Q: The target is an archaeal MobA-like NTP transferase domain-containing protein, possibly just one domain of it: MSHNVPAVILAAGSSERLGQPKALVNFNGETLIKMAVRQLKDSGCETIVIVTNSDLSFDILSESKGATVVINPAPENGRTGSIHCGLMSLGTENGKMPKRVLIVPVDRCGWTVETVLQLLEQYSSCSPKPAGHPLLLCGKDIEAVMASLPDIPLRDIVGFSTIDAPGIFLNIDTPEDLERLL

The starting binder is a nanobody of 124 residues: QVQLVESGGGSVQAGGSLRLSCAASGSTVSDLMMAWFRQAPGKGREGVAVIGKGSLSADAVKGRFTISQDNAKNTLYLQMNSLKPEDTAMYYCAASSNFFTINFDKLERDFDYWGQGTQVTVSS

This is the structural model for those sequences.
């Protein structure tokens, strides 16, 4: 079923232990950003915004067929600031803020297409257990996030309920973390 | 106020090469997001290649066309190799000075400054 829910992928992060930007790390012959875009499209998300920094913008664009790349000029100010950039892009493009949006950190990649399909059946802000991400952000919570400071963690702004869904809890920061996707 | 003047168009047989130039004034090319667009007769204008902190080309010209710039001459280039009759079009140089969003499939709406175009005709 198509839900027409947009997704905001957070892709500005780097890791010294990986020696490259997390979004461009390869797994099974594709970058993490390409994998995320493919899985979101397979889940029925047609509108995909990727928030990154200016230095990564063209590398991300080349990996992300049909997605909109948005530059956060100050990603060091916090992950919520990158969410602001993505939400502002969606609001500007459509003339209105979306009612539901998926928040997809590129380094939180333990989820599956089925994880997203189950999230998309919900109409209140929620997270999947055990994967923890993506996050579904709904309704007035989108306004609350937009009103918050860029350094306030999303989970301190929004009270996410949980749903049981397939996936694993995974945060990619080291080469060993990639082995857990196997 | 950015002004853009294209040159280097012309007629060439299929398989040939051309280099288009776009002289910019009013701003430095390195401070801009710049692109080449083309419009064939009876069709809409489409993005061919874009350059900023990196570059990307349309699938139809990938491997054949190269976008580049010369900061000393304040000039954008499009090197066009292995030309085909379907490359026949009016080619336009374009620029944007405030570019925080890019979608290659929808480039045209985000460019503020346009040249007048230079014709490229590729015969069989």

Where do they meet?

A: The target offers a helical stretch bearing Phe58, Leu61 and Ser62, a strand from Thr68 to Ile71, and Glu93 on another helix. The nanobody's CDR1 and CDR2 sit against Phe58 and its neighbours, while CDR3 hydrogen-bonds to the strand and forms salt bridges with Glu93. Numbering runs sequentially along each chain, without an antibody scheme.

All structures and outcomes here are computed predictions, untested by experiment. Each step is compared with the parent sequence, the best design up to that point.

Q: Binder Met33, in CDR1, rests against target Phe58. Gain, loss or no change from Met33 to Gln?

A: A large predicted loss, with no reliable bound arrangement. Glutamine is similar in length to methionine, but its polar amide is probably a poor neighbour for an aromatic ring. Met33 stays.

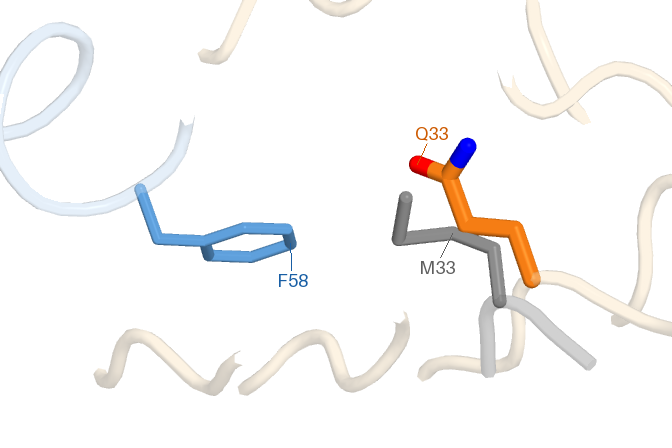
Met33 to Gln beside target Phe58, with the old side chain gray, the new one orange and target residues blue. Throughout, dashed lines are the polar contacts of just the one model drawn; some don't hold up in repeat predictions, and the text doesn't count them.

Q: In CDR3, Phe99 grazes target Ile71, and Asn103 lies against target Thr68 and hydrogen-bonds to it. Rank Phe99 to Leu plus Asn103 to Asp against the parent sequence.

A: The parent sequence is predicted to bind more strongly, and is kept. Leu99 still grazes Ile71, Asp103 preserves the Thr68 contacts, and binder Asp105 gains a hydrogen bond to the backbone of target Gly66. These contacts don't explain the decline, and this step cannot separate the swaps.

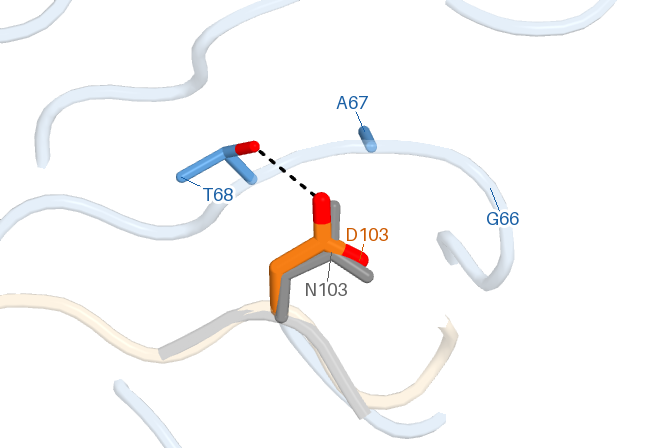
Asn103 to Asp, with target Gly66, Ala67 and Thr68.

Q: Binder Phe100 lies against target Ile71, and their backbones share a hydrogen bond. If we introduced Phe100 to Trp, along with Asn103 to Arg at target Thr68, should we expect improvement?

A: No, expect a steep decline, so both are dropped. Trp100 keeps the Ile71 contacts and reaches target Pro73, while Arg103 touches Thr68 without the hydrogen bond. That missing bond may matter, or the larger side chains may fit poorly along the strand.

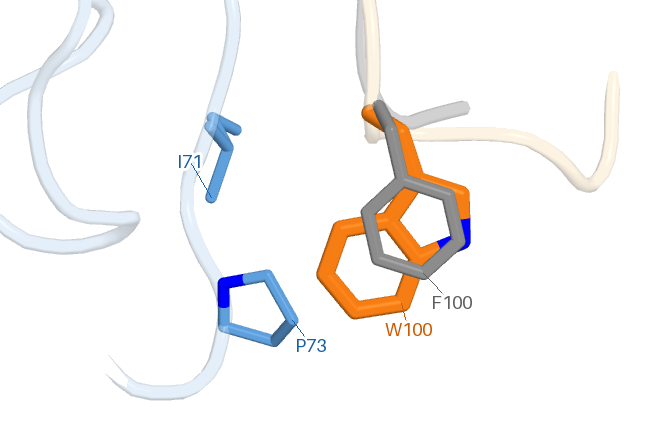
Phe100 to Trp, with target Ile71 and Pro73.

Q: Binder Lys53, in CDR2, forms a salt bridge with target Asp55, and Phe104, in CDR3, brushes target Leu61. Is a variant with Lys53 to Phe and Phe104 to Trp predicted to bind more strongly?

A: Yes, it appears stronger, and it becomes the parent sequence. Phe53 gives up the salt bridge to lie against target Ser54 and Ile71, Trp104 settles on target Lys65, and binder Met33 loses contact with Phe58. An exposed salt bridge is often worth little, and the rings plausibly bury more surface, including the hydrocarbon stem of Lys65. The credit belongs to the pair.

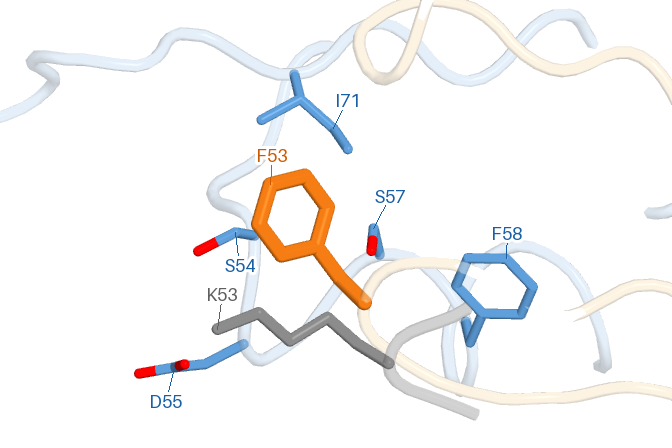
Lys53 to Phe, with target Ser54, Asp55, Ser57, Phe58 and Ile71.

Q: Binder Phe99 has only marginal contact with target Ile71. Gain, loss or no change from Phe99 to Leu alone?

A: A predicted gain, and Leu99 joins the parent sequence. It is just as marginal at Ile71, so the contacts offer no explanation; leucine may suit the loop's own shape. This suggests Asp103 caused the earlier pair's decline, although the background has since changed.

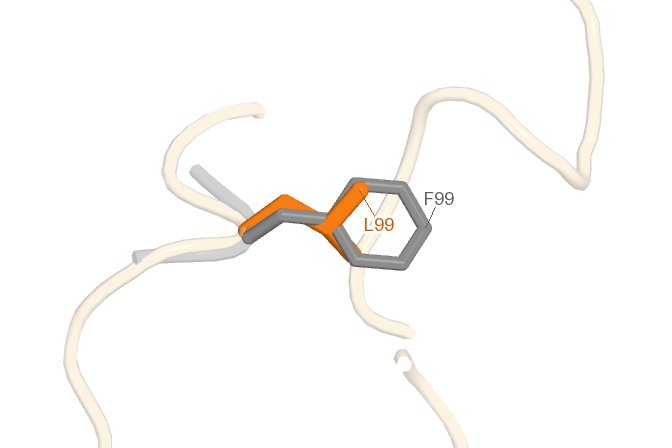
Phe99 to Leu, with no target residue close enough to be drawn.

Q: Binder Ile102 nestles against target Phe58 and Leu61 and makes a backbone hydrogen bond with target Val69, while Phe100 holds target Ile71. How does Phe100 to Tyr plus Ile102 to Ser rank against the parent sequence?

A: The parent sequence is predicted to be far stronger, and stays. The variant finds no convincing placement. Serine is too small and polar to replace isoleucine on a hydrophobic patch, which is a likely cause, but tyrosine's added hydroxyl could also contribute.

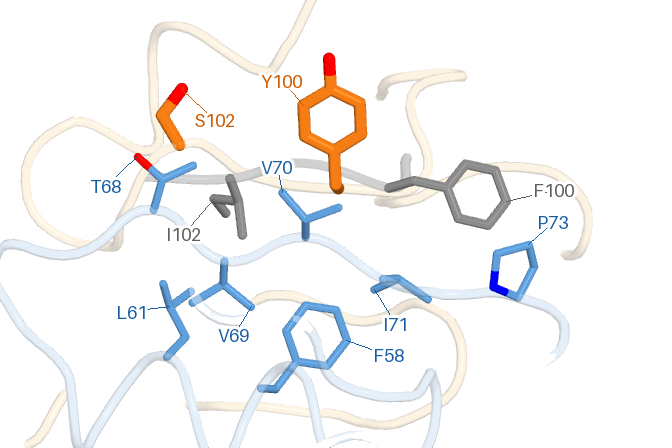
Ile102 to Ser and Phe100 to Tyr, with target Phe58, Leu61, Thr68 to Ile71, and Pro73.

Q: Binder Phe53 sits against target Ser54 and Ile71. Should we expect Phe53 to Trp to improve the binder?

A: No, expect no meaningful change, so Phe53 stays. Tryptophan keeps those contacts and also reaches target Phe58. The position seems to have room for either ring, with no evident reward for extra size.

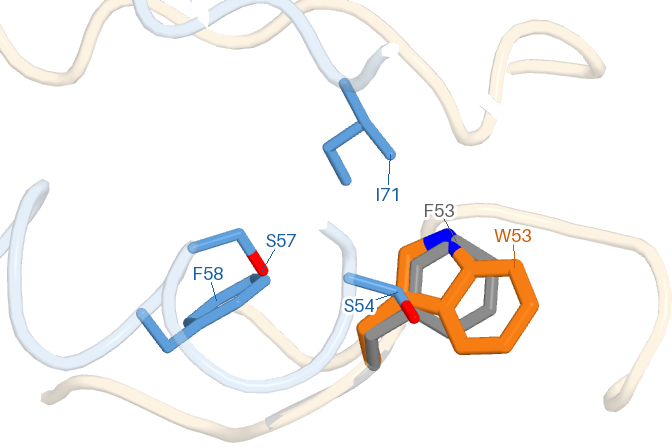
Phe53 to Trp, with target Ser54, Ser57, Phe58 and Ile71.

Q: Binder Gly52, in CDR2, only just meets target Phe58. Is the Gly52 to Trp variant predicted to bind more strongly?

A: No, it appears much weaker and is set aside. Trp52 touches target Ser57, Leu61, Val69 and Ile71, but binder Ile102 loses its contact with Phe58. The bulky ring probably wedges into a tight space and disturbs existing packing, so touching more of the target need not mean fitting it better.

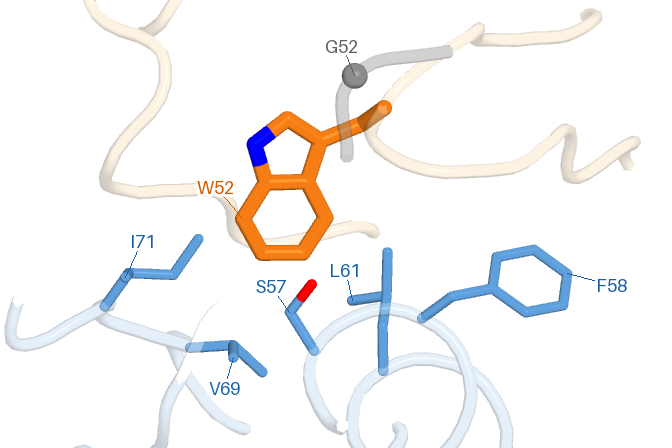
Gly52 to Trp, with target Ser57, Phe58, Leu61, Val69 and Ile71.

Q: Binder Leu56, in CDR2, now lies across target Phe58, Leu61, Ser62 and Lys65. Gain, loss or no change from Leu56 to Gly?

A: A heavy predicted loss, with no dependable model of the complex. Removing the side chain presumably uncovers the helix's hydrophobic face, and glycine may loosen the loop too. Leu56 is retained.

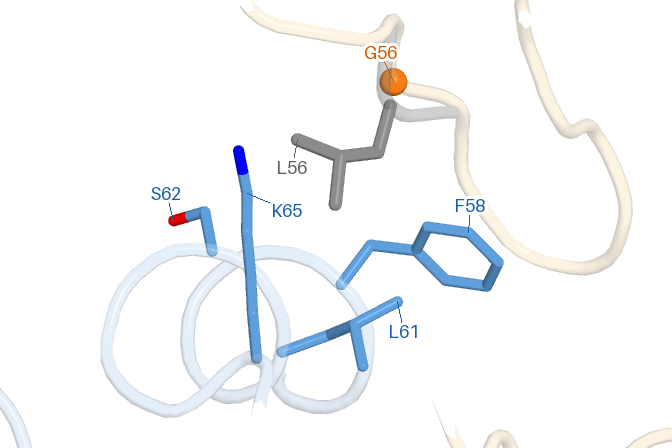
Leu56 to Gly, laid onto the parent sequence's pose, with target Phe58, Leu61, Ser62 and Lys65.

Q: Binder Asp105, in CDR3, touches target Gly66 and shares a backbone hydrogen bond with target Lys65. Which should bind more strongly, Asp105 to Gln or the parent sequence?

A: Neither; they look equivalent in the predictions, and Asp105 stays. Gln105 rests against Lys65 and Gly66 without the backbone bond. Either the new packing compensates, or that bond and the negative charge contribute little.

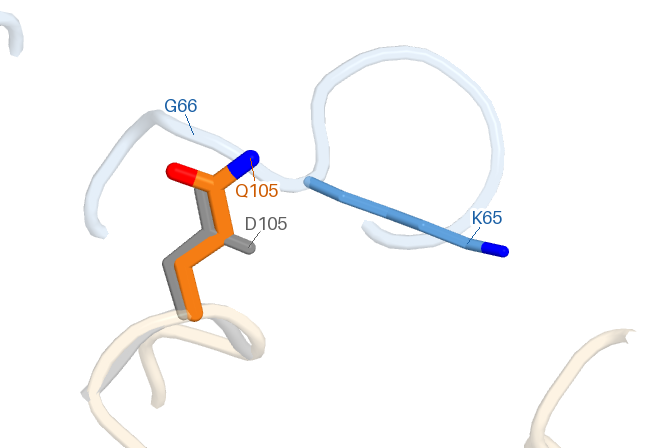
Asp105 to Gln, with target Lys65 and Gly66.

Q: Binder Trp104 leans on target Lys65. If we introduced Trp104 to Asp, should we expect improvement?

A: No, expect a sharp decline, so Trp104 remains. No credible bound arrangement emerges. A carboxylate near a lysine sounds attractive, but this position seems to need a broad nonpolar surface, which phenylalanine and tryptophan supply and aspartate cannot.

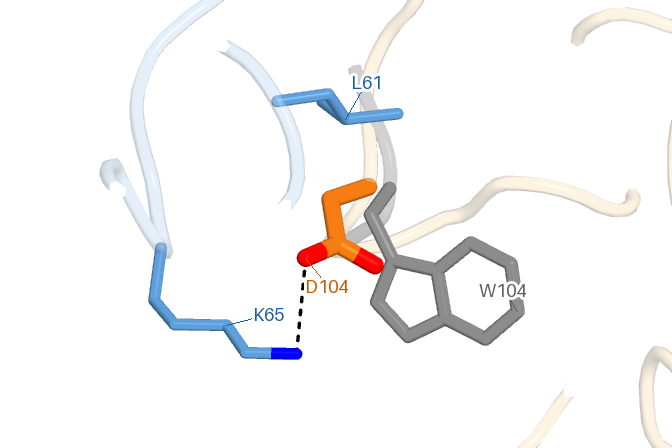
Trp104 to Asp, with target Leu61 and Lys65.

Q: In CDR2, Val50 touches target Phe58, and Asp59 now forms a salt bridge with target Lys65. Is Val50 to Asn plus Asp59 to Phe predicted to strengthen binding?

A: No, it appears far weaker, with no trustworthy docking position, and neither swap is kept. One puts a polar amide beside Phe58 and the other removes the charge that pairs with Lys65. Either could be responsible.

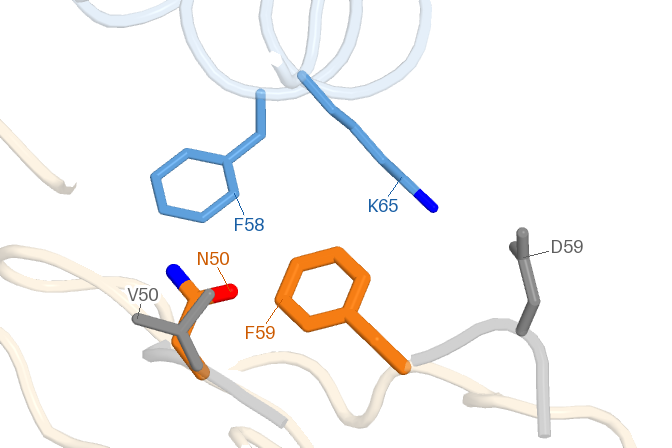
Val50 to Asn and Asp59 to Phe, laid onto the parent sequence's pose, with target Phe58 and Lys65.

Q: Binder Ser55, in CDR2, skims target Phe58, and Asp59 pairs with target Lys65. Gain, loss or no change from Ser55 to Ile plus Asp59 to Ser?

A: A large predicted loss, so the parent sequence stands. Ile55 still only skims Phe58, and Ser59 makes no lasting contact with the target. The lost salt bridge is the likelier cause, since both variants replacing Asp59 fare badly, but each carries another swap.

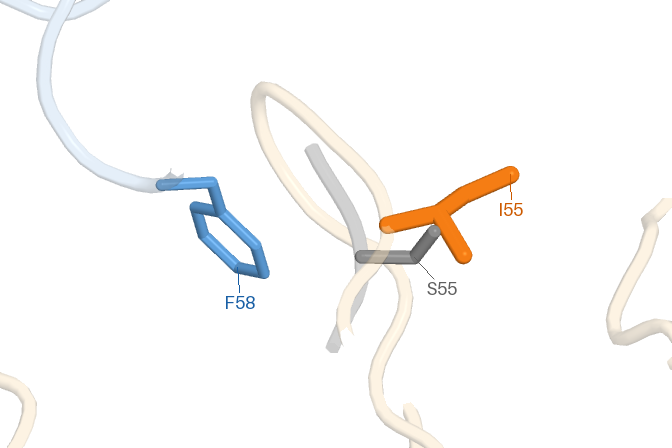
Ser55 to Ile, with target Phe58.

Q: Binder Phe53 covers target Ser54 and Ile71, and Leu56 spans target Phe58, Leu61, Ser62 and Lys65. Rank Phe53 to Lys plus Leu56 to Trp against the parent sequence.

A: The parent sequence is predicted to bind much more strongly and carries on. The variant's placement is too uncertain to read contacts from. Earlier designs dock with Lys53, so suspicion falls on Trp56 being too bulky, though losing the Phe53 ring may add to the cost.

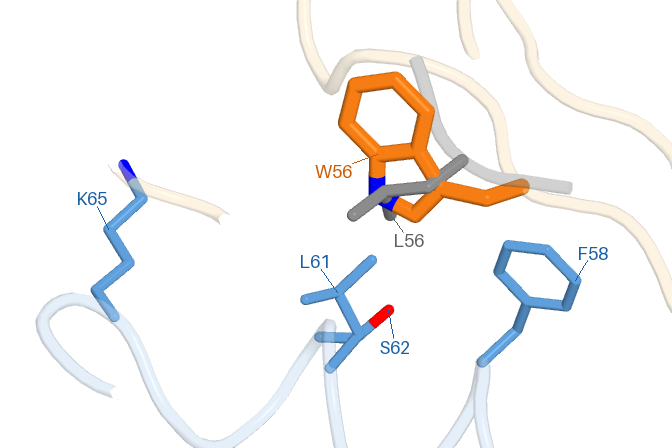
Leu56 to Trp, with target Phe58, Leu61, Ser62 and Lys65.

Q: Binder Ser55 is at the edge of target Phe58, and Thr101, in CDR3, lightly brushes target Thr68, Val69 and Val70. Should we expect improvement from Ser55 to Thr plus Thr101 to Ile?

A: No, expect much the same binding, and neither is adopted. Thr55 remains peripheral to Phe58, while Ile101 sits more firmly on Val70. Both positions seem to tolerate these modest changes, unless their effects cancel.

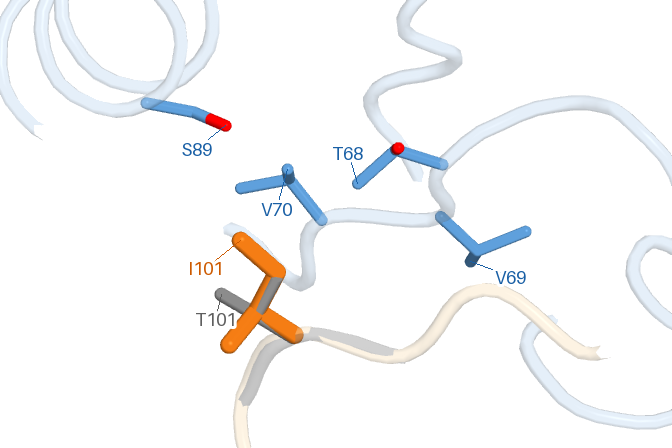
Thr101 to Ile, with target Thr68, Val69, Val70 and Ser89.

Q: Which design is best overall?

A: The one carrying Lys53 to Phe, Phe99 to Leu and Phe104 to Trp. It is predicted to bind far better than the start, with a confidently modelled interface.

Its sequence is: QVQLVESGGGSVQAGGSLRLSCAASGSTVSDLMMAWFRQAPGKGREGVAVIGFGSLSADAVKGRFTISQDNAKNTLYLQMNSLKPEDTAMYYCAASSNLFTINWDKLERDFDYWGQGTQVTVSS

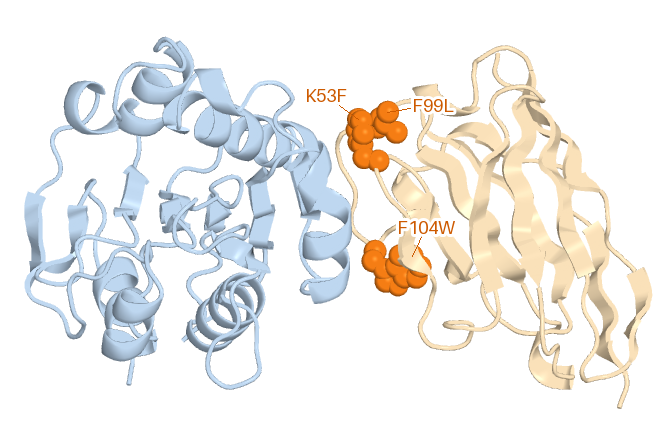
The final complex, with the target pale blue, the binder pale orange and side chains that differ from the start as orange spheres.

Q: What does this target want from a binder?

A: The predictions favor well-fitted hydrophobic cover over target Phe58 and Leu61, supplied by binder Val50, Leu56 and Ile102, with tiny Gly52 leaving room. Along the target's strand, they favor Phe100 and Ile102 making backbone hydrogen bonds to Ile71 and Val69, and neutral Asn103 bonding to Thr68.

Around that core, they favor an aromatic ring at binder position 53, tryptophan at 104 against target Lys65, and leucine over phenylalanine at 99. Binder Asp59 probably helps by pairing with Lys65. Binder Arg109 keeps its salt bridge to target Glu93, though no swap probes it, and positions 55, 101 and 105 show some latitude.

The predictions argue against polar replacements near target Phe58, at binder positions 33, 50 and 102, and against charge at 103, though of these only the swap at 33 is seen alone. They also disfavor a bulky ring at 52, stripping or greatly enlarging Leu56, and trading the ring at 104 for a small acid.